# Nanobody recognition of streptococcal ribosomal protein S16

The target was a Streptococcus sequence identified as 30S ribosomal protein S16, possibly a single domain of it.

Target sequence: MIEIHYLDAYKQERIQTFENKDAAILAFAGCLTLPDYYPVTSITQDGQALDYKGTIGDLYRYLQTLD

Starting nanobody (VHH): EVQLVESGGGVVQPGGSLRLSCAASGFTVSTNYMYWYRQAAGIERELIASIYLNGNTLYVDSVKGRFTISRDNSENTMYLQMNSLRAEDTGLYYCAKLRSLRGGRQYPVTPENLVWGQGTLVTVSS

This is the structural model for those sequences.
Amino acid sequence: MIEIHYLDAYKQERIQTFENKDAAILAFAGCLTLPDYYPVTSITQDGQALDYKGTIGDLYRYLQTLD
Amino acid sequence: EVQLVESGGGVVQPGGSLRLSCAASGFTVSTNYMYWYRQAAGIERELIASIYLNGNTLYVDSVKGRFTISRDNSENTMYLQMNSLRAEDTGLYYCAKLRSLRGGRQYPVTPENLVWGQGTLVTVSS
């Protein structure tokens, strides 16, 4: 499971989850409409912290680098 | 059984310091998202600090620079170091962990998505 923690426009923490990496990539390629500039505070894959620093806008490229 | 137990609260003068502890059992602090909340009389609990799996920390503006969240994995304990305490810091302080979530959903970090301790009272008074 992919968990993405980010801050919204009111600096409130929100969590977007996906069943797996492929579901996340598909969502960011198409229908998911999160503002690109929202900062990501943490990402985990199956409970393991990933080393990502950036915003929602860079996630599509980043997720494709994962195995 | 998942359990969170806060301790270290007490009465302290303005400008003083306290360190709160959150002893965890039934889960590992370092592999969970952990939070400190506080509640003044007559208002809802407010988030004040977060520590993430990667070690990154976040603070609300009202405590930034005065409070420090940390964890000790060998003791399975989270801490809140509170410095330069003010009267408005008075309240019940709770530690919390994020509960298990389902995939393909969006969740706010709000009380219904957390597992709570019992709270420890901090009183800042002259």
């Amino acid at each position: 499971m992919i968990e993405i923690h980010y801050l919204d426009a009111y600096k409130q923490e929100r969590i977007q989850t996906f069943e797996n990496k492929d579901a996340a990539i598909l969502a960011f390629a198409g229908c998911l409409t999160l503002p690109d500039y929202y900062p990501v505070t943490s990402i985990t894959q199956d409970g393991q912290a990933l080393d990502y620093k950036g915003t929602i806008g860079d996630l599509y490229r980043y997720l494709q680098t994962l195995d | 059984e998942v359990q969170l137990v806060e301790s270290g609260g007490g009465v302290v003068q303005p400008g003083g310091s306290l360190r709160l502890s959150c002893a965890a059992s039934g889960f590992t602090v370092s592999t969970n998202y952990m939070y400190w909340y506080r509640q003044a009389a007559g208002i809802e609990r407010e988030l004040i600090a977060s520590i993430y799996l990667n070690g990154n920390t976040l603070y609300v503006d009202s405590v930034k620079g005065r409070f420090t969240i940390s964890r000790d994995n060998s003791e399975n304990t989270m801490y809140l170091q509170m410095n330069s305490l003010r009267a408005e810091d008075t309240g019940l302080y709770y530690c919390a962990k994020l509960r298990s979530l389902r995939g393909g959903r969006q969740y706010p970090v709000t009380p219904e998505n957390l597992v709570w301790g019992q709270g420890t009272l901090v009183t800042v008074s002259s």

The site lay mainly on the target's β-strands, taking in Q12 to T17, H5, L7, T41 and S42. Numbering is sequential along each chain and follows no antibody scheme. The binder's CDR3 ran along target E13 to T17, while CDR1 and CDR2 met the neighbouring surface.

Each mutant was made from the best design so far, called the baseline, and compared with it. All structures and binding effects were computed rather than measured, and may be mistaken.

## Y107->R

At first look, Y107->R seemed to hurt predicted binding. The CDR3 tyrosine had paired its backbone with target I15 and rested against T17. The mutant could not be placed reliably, so the value of the ring remained an inference. Tyrosine was retained.

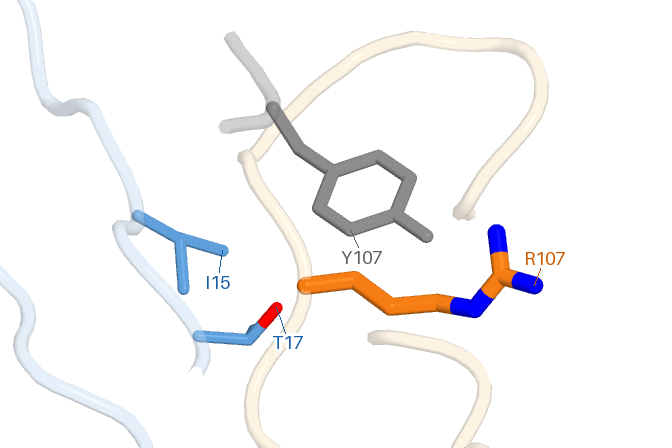
Y107->R overlaid on the baseline pose, with the old side chain gray, the new one orange, and target I15 and T17 blue. Throughout, dashed lines are the polar contacts of just the one model drawn; some don't hold up in repeat predictions, and the text doesn't count them.

## Y52->N and Y107->E

As a result of Y52->N and Y107->E, predicted affinity decreased. In CDR2, Y52 had hydrogen-bonded to target E13 and lain against E13, T41 and S42. With both rings gone and no dependable structure, neither replacement could be blamed alone. The baseline stood.

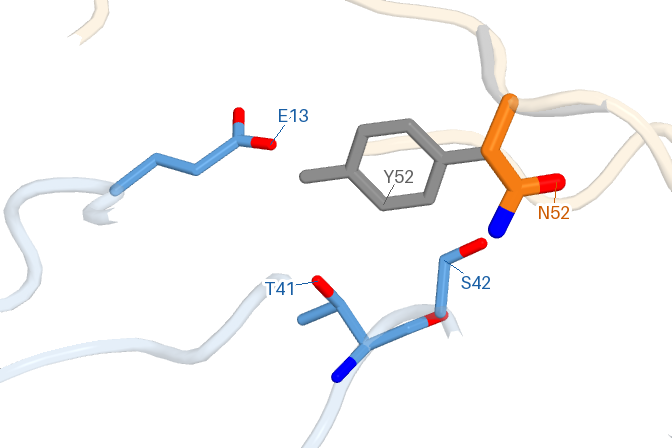
Y52->N overlaid on the baseline pose, beside target E13, T41 and S42.

## L58->T

The calculation for L58->T indicated impaired binding. This CDR2 leucine had made a nonpolar contact with target L7. A shorter, more polar threonine would plausibly serve less well there, although the mutant's placement was uncertain. Leucine stayed.

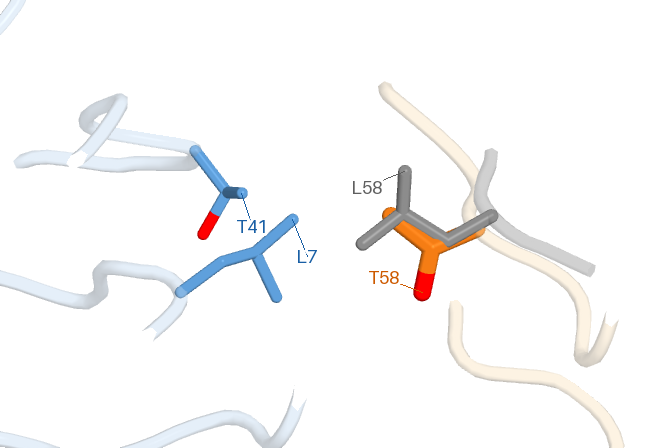
L58->T with target L7 and T41.

## G104->Q

With G104->Q, the binder was predicted to hold the target less firmly. G104, in CDR3, had hydrogen-bonded through its backbone to target T17. Glycine allows conformations that other residues adopt less easily and may have suited this loop, but no trustworthy complex was available to confirm it. Glycine was kept.

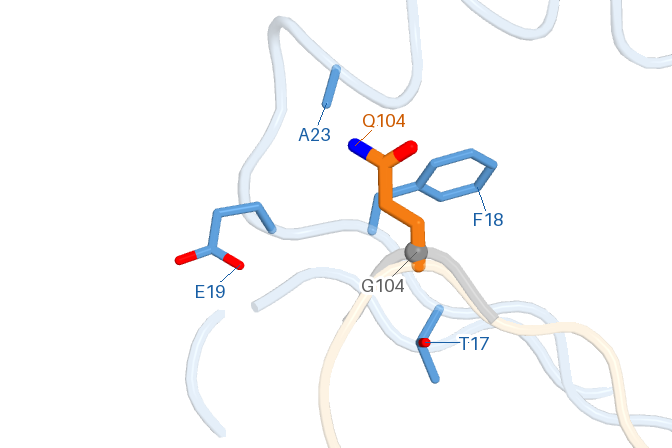
G104->Q with target T17, F18, E19 and A23.

## N56->M

Modelling suggested that N56->M left the interface about as strong as before. The CDR2 asparagine had only grazed target T41, so there may have been little to lose. The methionine's contacts could not be established, and it was not adopted.

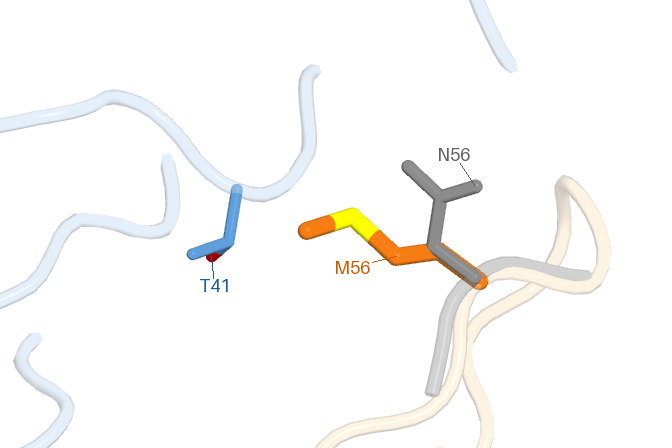
N56->M with target T41.

## N54->Y

When it came to N54->Y, predicted binding got worse. N54, also in CDR2, had sat just within reach of target T41, S42 and A49. A rigid ring may have been hard to accommodate, though no clear binding arrangement emerged. The starting design remained the baseline.

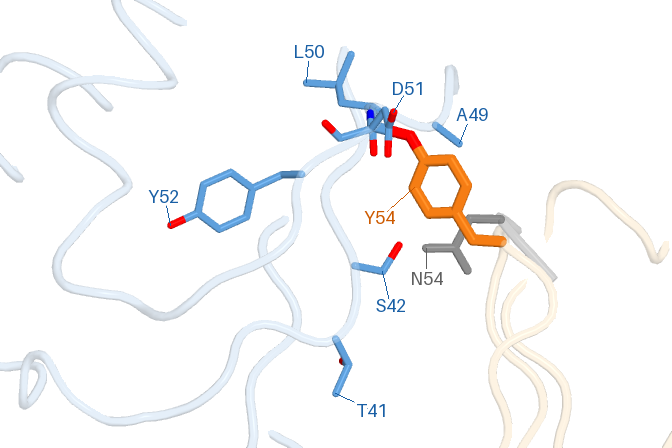
N54->Y with the target's T41, S42, A49, L50, D51 and Y52.

## P108->T

On a first assessment, P108->T seemed to help predicted binding. The CDR3 proline had merely brushed target E13 and R14, whereas threonine settled against Q12. On either side, binder Y107 gained packing with target I15, and the V109 backbone gained a hydrogen bond to target Q12. Binder Q106 lost its bond to target Q16.

Removing proline's constraint may have let the loop follow the target strand more closely. This mutant became the baseline.

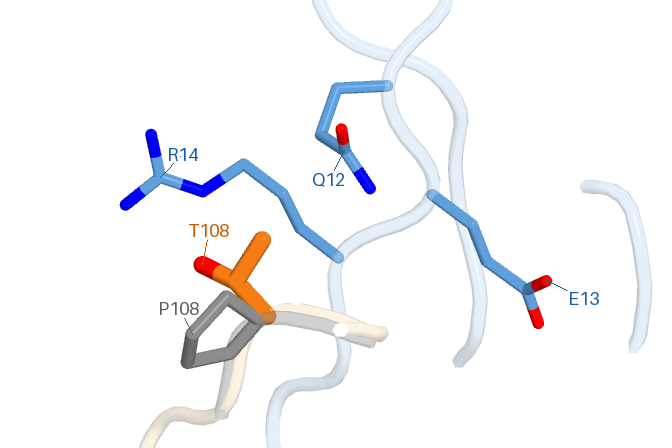
P108->T with target Q12, E13 and R14.

## L53->P

As a result of L53->P, predicted affinity increased greatly. The CDR2 leucine had skimmed target T44, G47 and A49, while proline fitted against T44. Binder Y33 also reached target T44, and binder Q106 exchanged its hydrogen bond to target Y6 for bonding and packing with Q16.

Proline's compact ring may have steadied CDR2 and adjusted how the whole binder sat. P53 joined T108 in the baseline.

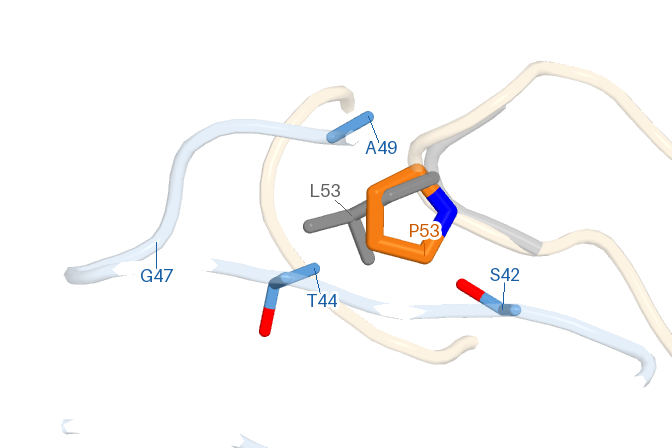
L53->P with target S42, T44, G47 and A49.

## L58->W

The computed result for L58->W was impaired binding. Tryptophan gave up leucine's contact with target L7 and found no lasting substitute. Binder Y35 lost its packing with target E13, and binder T108 and V109 lost contacts with target Q12. The bulky ring apparently disturbed the fit beyond its own position, and it was not kept.

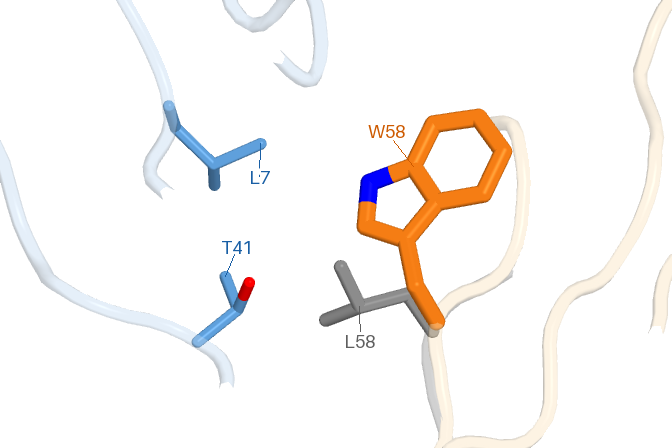
L58->W with target L7 and T41.

## Q106->D

With Q106->D, the modelled binder held the target less firmly. The CDR3 glutamine had both hydrogen-bonded to and leaned on target Q16. Aspartate made only glancing contact with I15 and Q16, and the backbone of binder R105 also lost its bond to Q16. The carboxylate's charge or geometry probably suited this spot poorly. Glutamine remained.

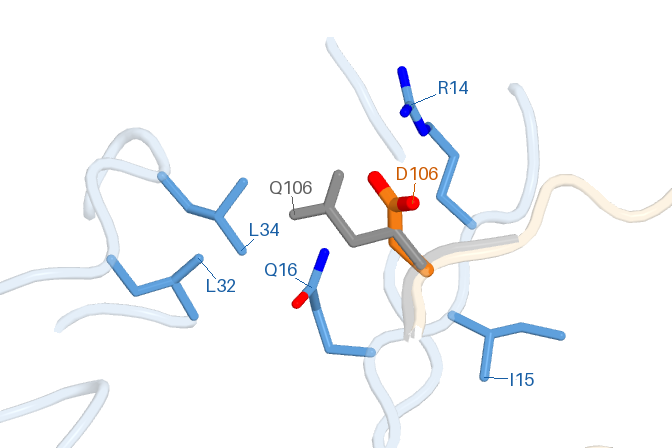
Q106->D with target R14, I15, Q16, L32 and L34.

## G104->N and R105->L

The model indicated that G104->N with R105->L weakened the interface. The backbone hydrogen bonds to target Q16 and T17 survived, and N104 added packing against target F18 and E19 and a bond to the E19 backbone. The contacts therefore did not explain the decline. Losing glycine may have carried a conformational cost, consistent with G104->Q, but R105->L could also have contributed. Neither was carried forward.

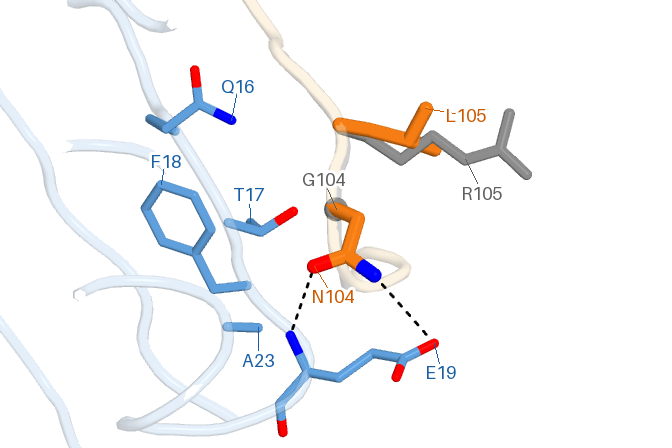
G104->N and R105->L with target Q16, T17, F18, E19 and A23.

## Y107->D

In the case of Y107->D, predicted binding got much worse. Aspartate preserved the backbone pairing and packing with target I15 but lost the contact with T17. Together with the arginine mutant, this suggested that the surface formed by I15 and T17 preferred a broad ring to a charge of either sign. The baseline was unchanged.

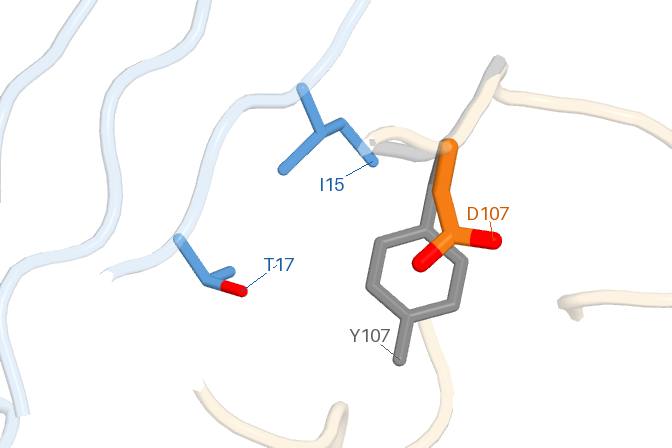
Y107->D with target I15 and T17.

## Y33->F and Y35->G

At first look, Y33->F with Y35->G seemed to hurt predicted binding severely. In CDR1, Y33 had covered target H5, S42 and T44 and hydrogen-bonded to S42. Phenylalanine, lacking the hydroxyl, kept only H5. Glycine removed the hydrogen bond and packing between binder Y35 and target E13.

Binder T108 lost its contact with target Q12, and V109 its backbone bonds to Q12 and E13. New contacts from binder Y52 to target H5 and binder N56 to target T41 did not compensate. The cost could not be divided between the replacements, and both were discarded.

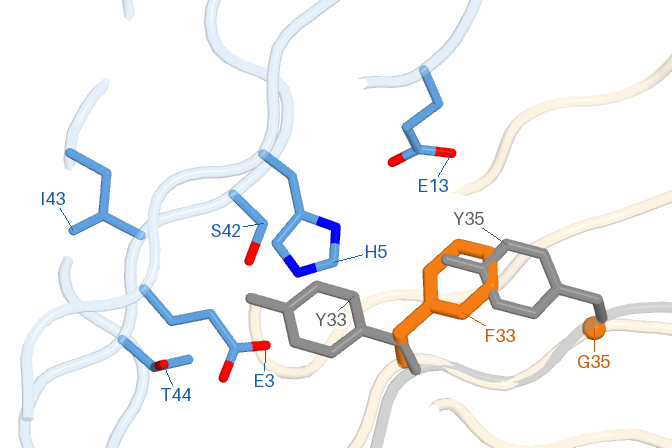
Y33->F and Y35->G with target E3, H5, E13, S42, I43 and T44.

## L58->Y and V109->H

Following L58->Y and V109->H, predicted affinity decreased sharply. Binder L58 had met target L7, while V109 in CDR3 had bonded through its backbone to target Q12 and E13 and nestled against E13 and I15. Larger, more polar rings may have crowded either site, but the complex was too uncertain to tell. Neither replacement was kept.

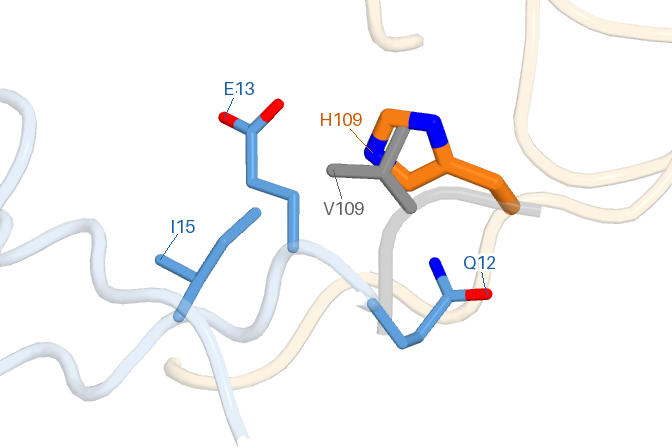
V109->H overlaid on the baseline pose, beside target Q12, E13 and I15.

## N54->L and R105->H

The calculation for N54->L with R105->H indicated improved binding. In the baseline, N54 had by now formed a hydrogen bond to the backbone of target T41. Leucine instead lay against target loop residues A49 and D51, and binder N56 took over the bond to T41. H105 kept arginine's backbone bonds to target Q16 and T17.

The visible gain was thus in CDR2, although no mutant separated the two replacements. Both entered the baseline.

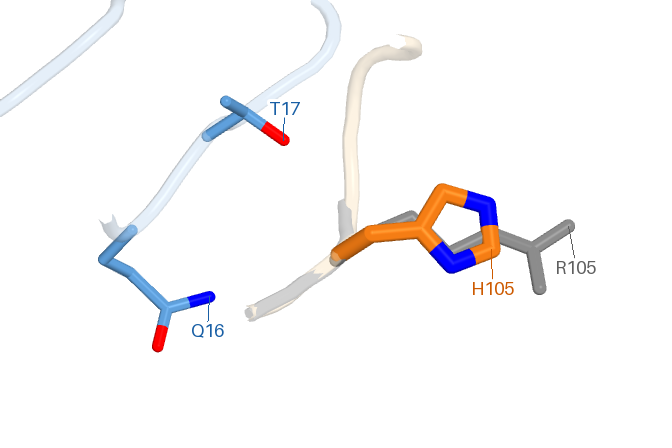
R105->H with target Q16 and T17.

## Q106->S

With Q106->S, the binder was expected to hold the target about as firmly. Serine kept the hydrogen bond to target Q16 without glutamine's packing. Since aspartate had lost both, the comparison suggested that the bond mattered more than side-chain length. The baseline kept glutamine.

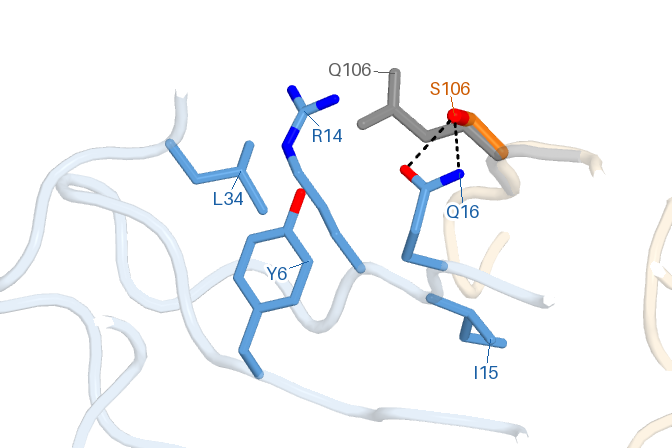
Q106->S with target Y6, R14, I15, Q16 and L34.

## Y33->L and L58->V

Modelling suggested that Y33->L with L58->V greatly weakened the interface. In this baseline, Y33 had spanned target E3, H5 and S42, hydrogen-bonding to H5 and S42. Leucine retained only packing with H5, and V58 no longer held target L7.

Binder Y35 and T108 lost packing with target E13 and Q12, respectively, and binder N56 lost its bond to target T41. Both smaller side chains probably fell short of their partners, though their shares were unresolved. Both were set aside.

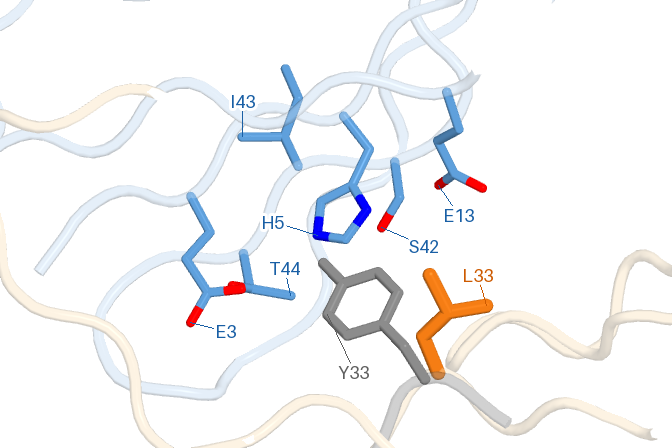
Y33->L with target E3, H5, E13, S42, I43 and T44.

## L53->P, N54->L, R105->H and P108->T together

The best design of the series carried these four replacements. Its predicted binding was far better than that of the starting nanobody, and its interface was modelled with confidence.

Final sequence: EVQLVESGGGVVQPGGSLRLSCAASGFTVSTNYMYWYRQAAGIERELIASIYPLGNTLYVDSVKGRFTISRDNSENTMYLQMNSLRAEDTGLYYCAKLRSLRGGHQYTVTPENLVWGQGTLVTVSS

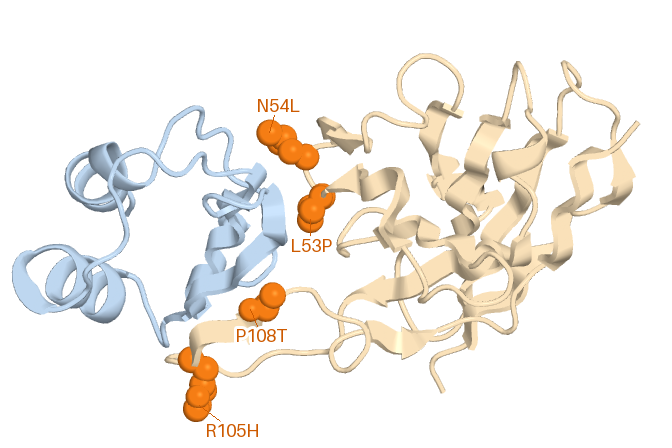
The whole final complex, with the target pale blue, the binder pale orange, and side chains that differ from the start as orange spheres.

## What the target asked of a binder

The predictions favored a CDR3 whose backbone paired with target E13, I15 and T17, with nonpolar cover from binder L98, L101 and V109 and an aromatic ring at 107. Within that loop they preferred glycine at 104, a neutral hydrogen-bonding side chain at 106, and threonine over proline at 108. Position 105 bonded through its backbone with every side chain tried.

In CDR1 and CDR2, the favored designs kept tyrosines at 33, 35 and 52, combining packing with hydrogen bonds around target H5, S42 and E13. Proline at 53 suited target T44, and leucine at 58 suited target L7. Leucine at 54, tested only alongside H105, extended the interface to target A49 and D51.

The predictions argued against charge at binder position 107, aspartate at 106, tyrosine at 54, and smaller or aromatic side chains at 58. Paired replacements also cautioned against trimming the interface tyrosines or enlarging G104 and V109, even where, as at 104, doing so added contacts.